# Fitting a nanobody to ribosomal protein L7Ae

Our target was L7Ae, an RNA-binding protein of the archaeal 50S ribosomal subunit. The site spanned two helices, one in the middle of the chain and one at its C-terminus, together with nearby loops and strands.

The target sequence: MSAAHVRFETPADLNDQTYEMIKLVRESGRIKKGSNEVTKSAERGQAKMVIMAEDVNPPELLAHIPLICEEKGIPYAYVTSQQYLAAESGLPDGSRTASIAIIEVGSSANEAFAEIVANVEKLKA

The starting nanobody: DVQLVESGGGLVQAGGSLRLSCAASGFTVSDYNMYWGRQAPGKGREWVSGIYIVGDITAYASSVKGRFTISRDNAKNTLYLQMNNLKPEDTALYYCVKRTVIRDSGGLPFEVYNYWGQGTQVTVSS

In silico complex, binder last:
């Protein structure tokens, strides 16, 4: 069993595609960062996707998020590193974030977003 | 009781079209993420297409993208899969699936469970 918040294993190519999708969302969409903002936006039904870092310690900090997402019907994905997640999300150098929520996908990210949804749903099936 | 009843399968020539239906009862289809899966003879189950309550997002496996369209009719409580330009490799038993969260005795989310229909057979001849 993986860490408590990780519900499926993410292949390396899907991990890389997820980082690229986040870059595209930054161009024309909207992202909320941090576990409190992610939890709020998921519970309120505002999040279109939630992305969590696998290297969170302790993993119990995020263990509730996948279940909220499942209840609200929100796709969720994983990336390996809090540092890379922060960097791709536009946080200052040296920052870390445990999770982000995509609130608005944006026109430049639509195809990449749909591909990530398809790939994570295959892993969850 | 949750029930999912697939129909619309059959024998069709390559290049043809079929529309699969999944009549749902015991729940409202628009309240849940749902998907179509398929199982070809001697192979494991494969996710084909999903429709999600958040933003009415649809997604497709690469093997069917551009040929298949998932939709739902909330008035009829029915999920559809329109299959165009069918190929012999699309031959499979097709299932609709309701993804749900089950709760423990304290009312807290406990686990994810998939409800499966019995399936409808699609056979594509060359």
């Amino acid at each position: 069993m993986s860490a408590a918040h990780v519900r499926f294993e993410t292949p390396a190519d899907l991990n890389d595609q997820t980082y690229e999708m986040i870059k595209l969302v930054r161009e024309s969409g909207r992202i909320k960062k941090g576990s409190n903002e992610v939890t709020k936006s998921a519970e309120r039904g505002q999040a279109k996707m939630v992305i969590m870092a696998e290297d969170v310690n302790p993993p119990e900090l995020l263990a509730h998020i996948p279940l909220i997402c499942e209840e609200k019907g929100i796709p969720y994905a994983y990336v390996t590193s809090q540092q890379y997640l922060a960097a791709e999300s536009g946080l200052p150098d040296g920052s870390r974030t445990a999770s982000i929520a995509i609130i608005e996908v944006g026109s430049s990210a639509n195809e990449a977003f749909a591909e990530i949804v398809a790939n994570v749903e295959k892993l969850k099936a | 009781d949750v029930q999912l009843v697939e129909s619309g399968g059959g024998l069709v020539q390559a290049g043809g079209s079929l529309r699969l239906s999944c009549a749902a009862s015991g729940f409202t289809v628009s309240d849940y993420n749902m998907y179509w899966g398929r199982q070809a003879p001697g192979k494991g189950r494969e996710w084909v297409s999903g429709i999600y309550i958040v933003g009415d997002i649809t997604a497709y496996a690469s093997s069917v993208k551009g040929r298949f369209t998932i939709s739902r009719d909330n008035a009829k409580n029915t999920l559809y899969l329109q299959m165009n330009n069918l190929k012999p490799e699309d031959t499979a038993l097709y299932y609709c699936v309701k993804r749900t969260v089950i709760r423990d005795s304290g009312g807290l989310p406990f686990e994810v469970y998939n409800y499966w229909g019995q399936g409808t057979q699609v056979t594509v001849s060359s």

Nobody measured binding here: every structure and every effect came from a computed prediction. Residues are numbered sequentially along each chain, without an antibody numbering scheme. Each mutant was built on the best design so far, which I'll call the template, and compared with it.

## CDR2 and the other binding loops

We began with I57→Y in the nanobody's CDR2, which was predicted to be harmful. Isoleucine had rested against the target's F113, on the C-terminal helix. With tyrosine, the nanobody could not be placed reliably, perhaps because the larger, polar-tipped ring fitted that spot poorly.

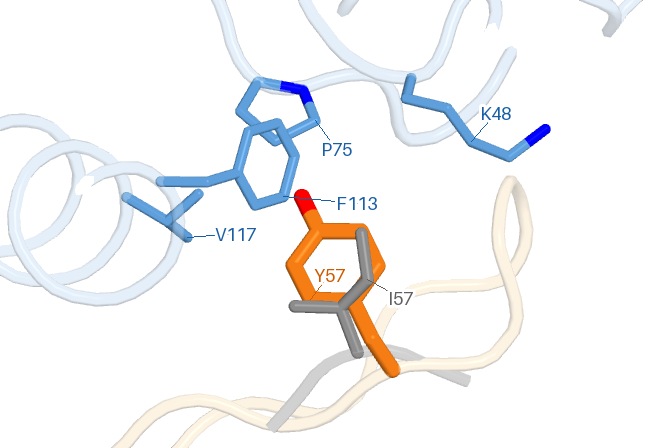
I57→Y, with the old side chain in gray, the new one in orange, and target residues K48, P75, F113 and V117 in blue. In every panel, a dashed line is a polar contact in that particular model; some don't hold up in repeat predictions, and the text doesn't count them.

L108→F, in CDR3, came out level, so the template stayed. Neither side chain kept a lasting contact with the target, which probably left the ring little to contribute. Elsewhere, the nanobody's R99 lost its hydrogen bond to the backbone of target K124, at no apparent cost.

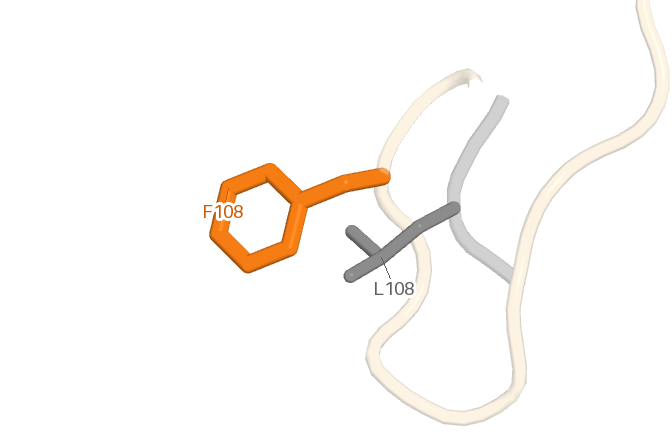
L108→F, with no target residue near enough to be drawn.

Back in CDR2, Y52→W came out behind in the prediction. Tyrosine had lain against the target's V117 and E121, whereas the mutant had no dependable position on the target. Both residues are aromatic, so the trouble may have been tryptophan's bulk or the missing hydroxyl.

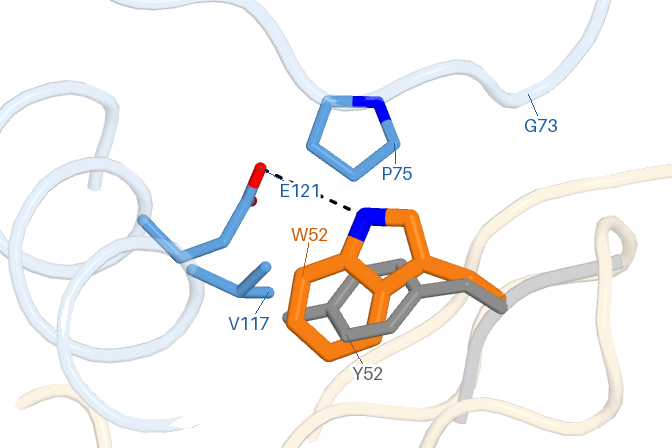
Y52→W beside target residues G73, P75, V117 and E121.

Nearby, V54→I was predicted to be harmless, but gained nothing and was not kept. Valine and isoleucine both leaned on the target's K48 and I74, so the extra carbon found no new partner.

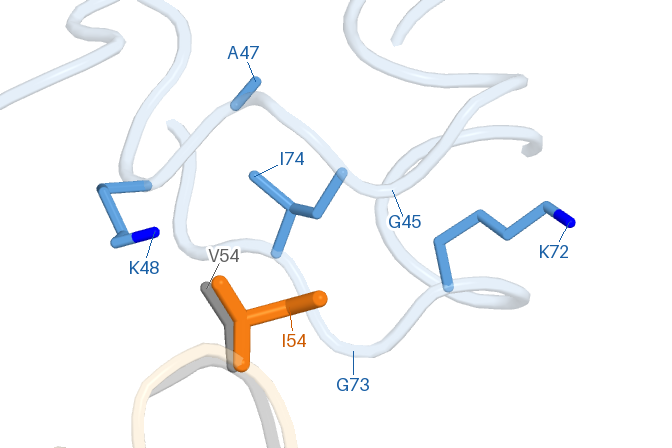
V54→I among target residues including A47, K48, K72 and I74.

In CDR1, Y35→I was predicted to be harmful. Tyrosine had reached A125, the target's last residue, and with isoleucine the complex became uncertain. Plausibly, a short, branched side chain could not span the same distance.

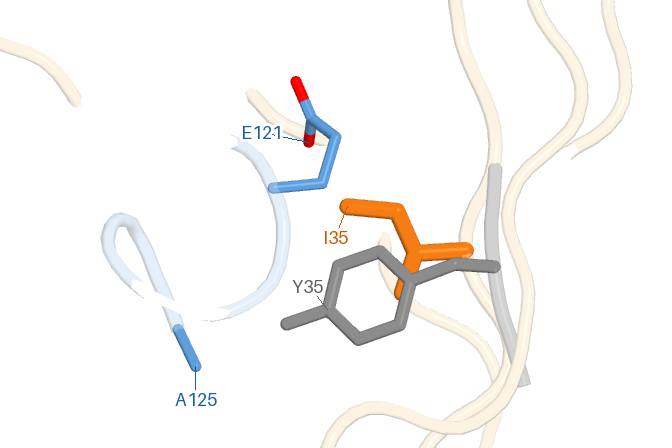
Y35→I with target residues E121 and A125.

## CDR3 and the helix around E70

The CDR3 mutant V101→T fell behind the template. Valine had sat against the target's E70 and E71, and threonine gave no trustworthy arrangement. The two are nearly the same shape, which suggests that trading a methyl for a hydroxyl was the problem. Remember that even glutamate has a hydrocarbon stem to pack against.

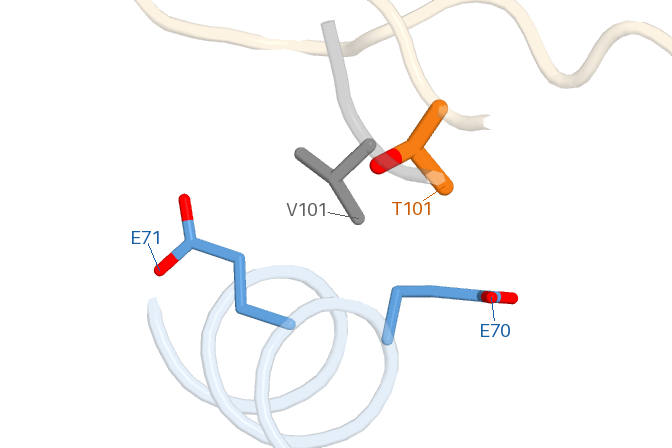
V101→T with target residues E70 and E71.

At the same position, V101→N came out far behind. Valine's packing against the two glutamates again gave way to an unsettled complex. Asparagine is more polar still and lacks valine's branching near the backbone, and either difference could have mattered.

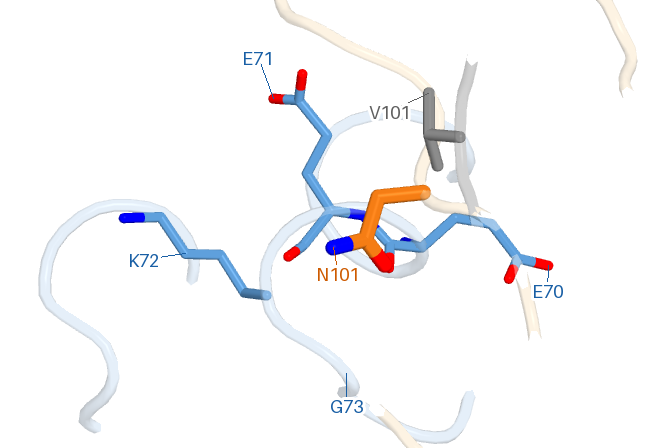
V101→N laid onto the earlier design's pose, with target residues E70, E71, K72 and G73.

Further along CDR3, P109→R was predicted to be helpful and became the template. Proline had touched the target's L67, yet arginine found no stable partner. Instead, the nanobody's R103 met L67 and its L108 reached target A63 and H64, while its V101 and V112 let go of E71 and E70, respectively. Removing proline's backbone constraint may have let the loop settle differently.

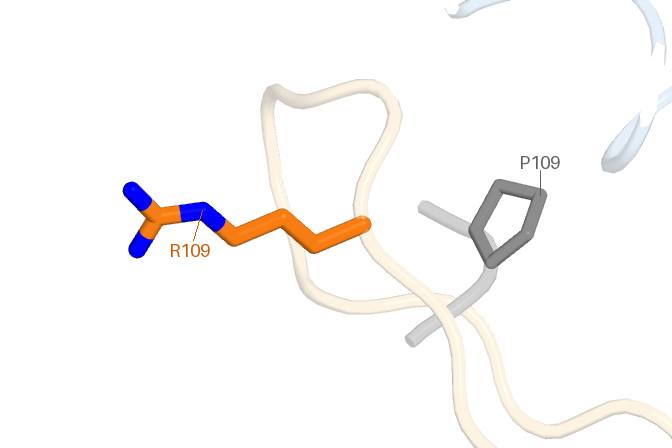
P109→R, with the old binder laid onto the new pose and no target residue near enough to be drawn.

Next door, F110→Y came out behind this new template. Phenylalanine had nestled among the target's R7, P66, L67 and E70. Tyrosine added a hydrogen bond to target Y76 but lost P66, and the nanobody's R99 and L108 also lost some packing. The new bond apparently did not repay the cost of accommodating a hydroxyl.

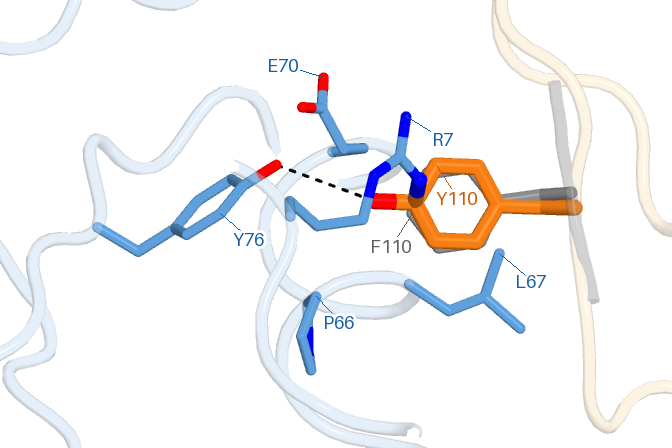
F110→Y among target residues R7, P66, L67, E70 and Y76.

## Across the two helices

In CDR2, I57→L made no real difference in the prediction, and isoleucine stayed. In this template it touched the target's K48 and F113, while leucine touched F113 and V117. Given the earlier tyrosine, the position seemed to tolerate a reshaped aliphatic side chain better than a ring.

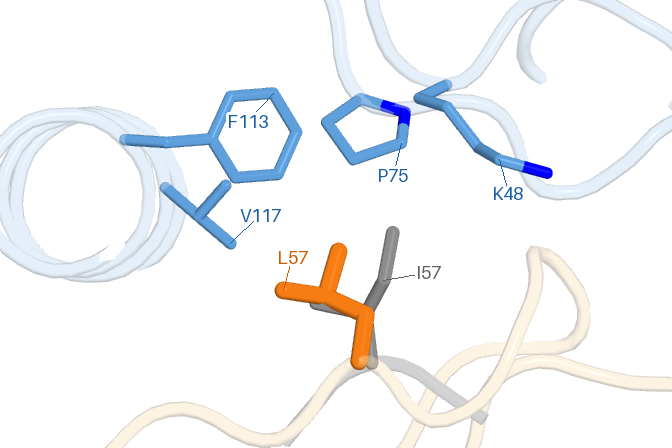
I57→L with target residues K48, P75, F113 and V117.

Two residues along, A59→F came out far ahead and was carried forward. Alanine had touched the target's V117 and A118, and phenylalanine kept both while extending to E121. The nanobody's W47 gained a hydrogen bond to the E121 backbone and its Y52 gained packing on G73 and I74, although some contacts went, including its N33 bond to the G73 backbone. The broad ring probably covered helix surface that a methyl had left open.

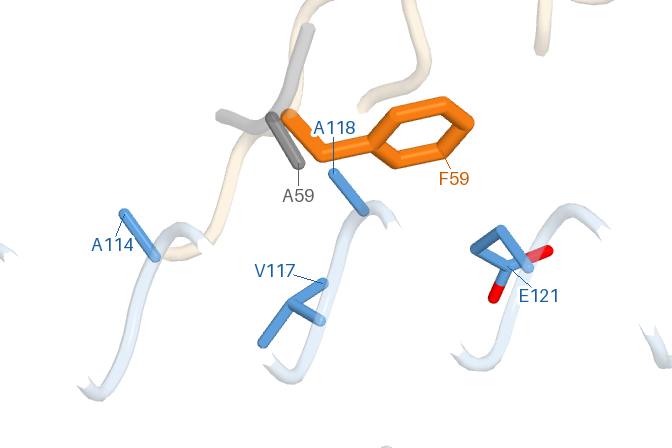
A59→F beside target residues A114, V117, A118 and E121.

Over in CDR3, F110→T was predicted to be harmful. Of the ring's target partners, R7, P66, L67 and E70, threonine retained only L67, and neighbouring loop contacts shifted. It was presumably too small to fill the space.

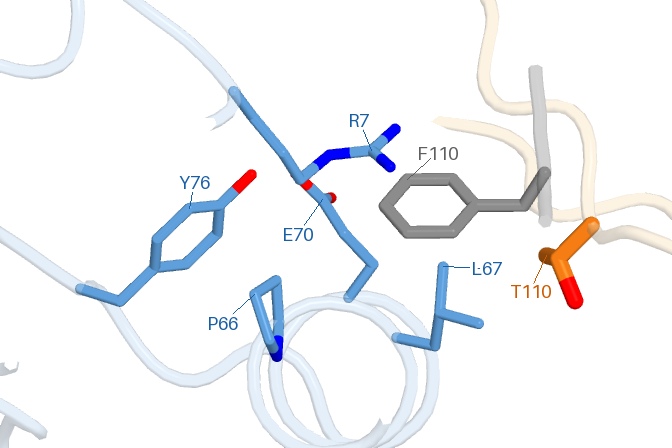
F110→T among target residues R7, P66, L67, E70 and Y76.

The CDR2 change F59→L fell far behind. Where phenylalanine had covered the target's V117, A118 and E121, leucine left the nanobody with no reliable placement. Even alanine had supported a defined complex, so size and hydrophobicity alone cannot explain this. Leucine's forked shape may have suited the helix poorly.

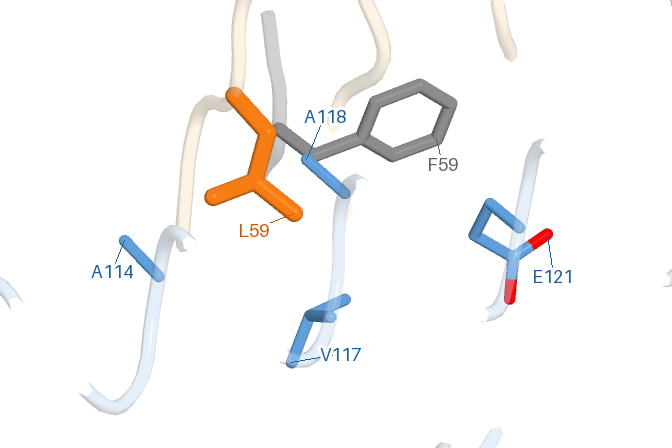
F59→L beside target residues A114, V117, A118 and E121.

In CDR3, V101→R was predicted to be very harmful. Arginine kept valine's contact with target E70 and added a salt bridge to E71. However, the nanobody's Y52 lost G73, its R103 lost L67, and its R99 lost a hydrogen bond to the A125 backbone. Fitting in the long side chain seems to have cost more than the charge pair returned.

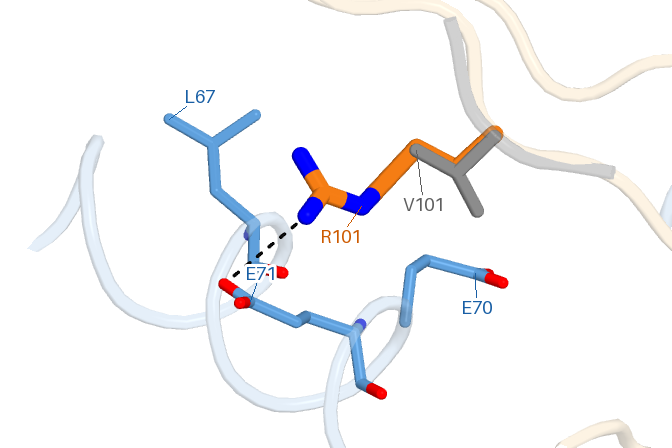
V101→R with target residues L67, E70 and E71.

The double mutant F59→A and V101→I came out behind. Alanine no longer reached the target's E121, and the nanobody's Y35 and W47 lost their hydrogen bonds to that residue. Isoleucine touched target E70, just as valine had. Losing the ring is the likelier cause, but isoleucine was never tried alone.

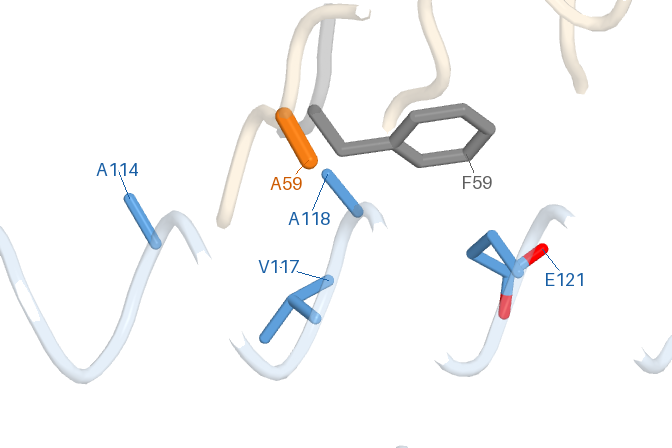
F59→A beside target residues A114, V117, A118 and E121.

## Around K48, H64 and G73

Together, V54→Q in CDR2 and L108→F in CDR3 were predicted to be helpful, and both entered the template. Valine had only grazed the target's K48 and K72, whereas glutamine's longer, polar side chain hydrogen-bonded to K48 and the A47 backbone. Phenylalanine lay against target A63 and H64, as leucine had. The new bonds are a tempting explanation, but we cannot divide the credit, because L108→F had been tried alone only before that position held onto the target.

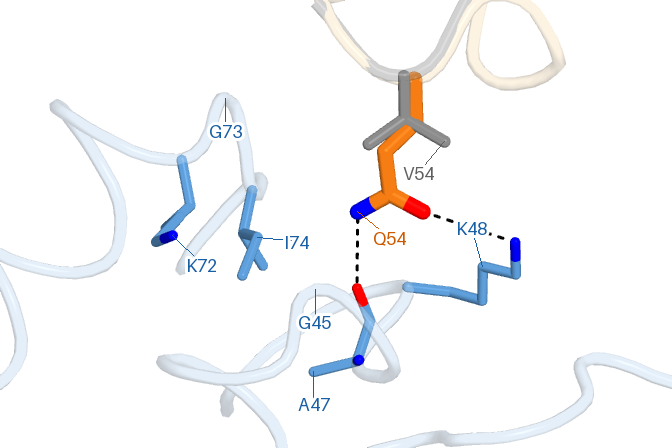
V54→Q among target residues including A47, K48, K72 and I74.

In CDR1, N33→Y came out far behind in the prediction. Asparagine had merely brushed the target's G73, while tyrosine packed against E121 and hydrogen-bonded to it. Meanwhile, the nanobody's Y35 lost those same interactions, and its Y52 lost target V117. The new ring appeared to displace an existing partner of E121.

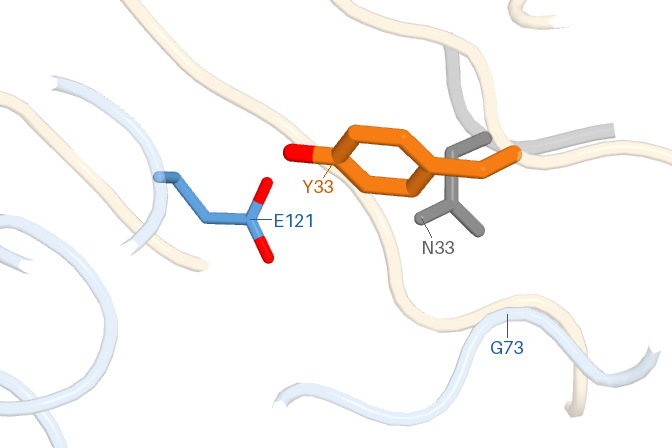
N33→Y with target residues G73 and E121.

## The interface as a whole

The best design carried V54→Q, A59→F, L108→F and P109→R. It came out far ahead of the starting nanobody, with a confidently predicted interface.

Its sequence: DVQLVESGGGLVQAGGSLRLSCAASGFTVSDYNMYWGRQAPGKGREWVSGIYIQGDITFYASSVKGRFTISRDNAKNTLYLQMNNLKPEDTALYYCVKRTVIRDSGGFRFEVYNYWGQGTQVTVSS

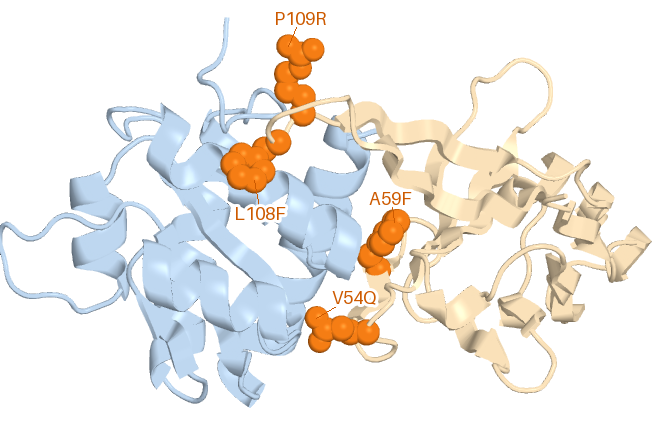
The final complex, with the target in pale blue, the nanobody in pale orange, and side chains that differ from the start as orange spheres.

So what did this target want? On its C-terminal helix, the predictions favored aromatic side chains from the binder: F59 across V117, A118 and E121, with Y35 and Y52 hydrogen-bonding to E121. The framework contributed too, with W47 against E121 and K65 paired with target E115.

Around the target's K48, they favored an aliphatic residue at binder position 57 and, as part of a double change, a hydrogen-bonding glutamine at 54. The binder's D56, which was never varied, supplied a salt bridge there.

Along the middle helix, they favored a small, nonpolar valine at binder position 101 and a plain phenyl ring at 110, with leucine or phenylalanine at 108. The binder's R99 and R103 paired with target E70 and E71, and arginine was preferred to proline at 109, probably through loop shape.

The changes to avoid, according to the predictions, were larger side chains with rings at 33, 52 and 57, removal of the rings at 35, 59 and 110, and polar or charged residues at 101. A new hydrogen bond or salt bridge was not enough when it came at the expense of established contacts.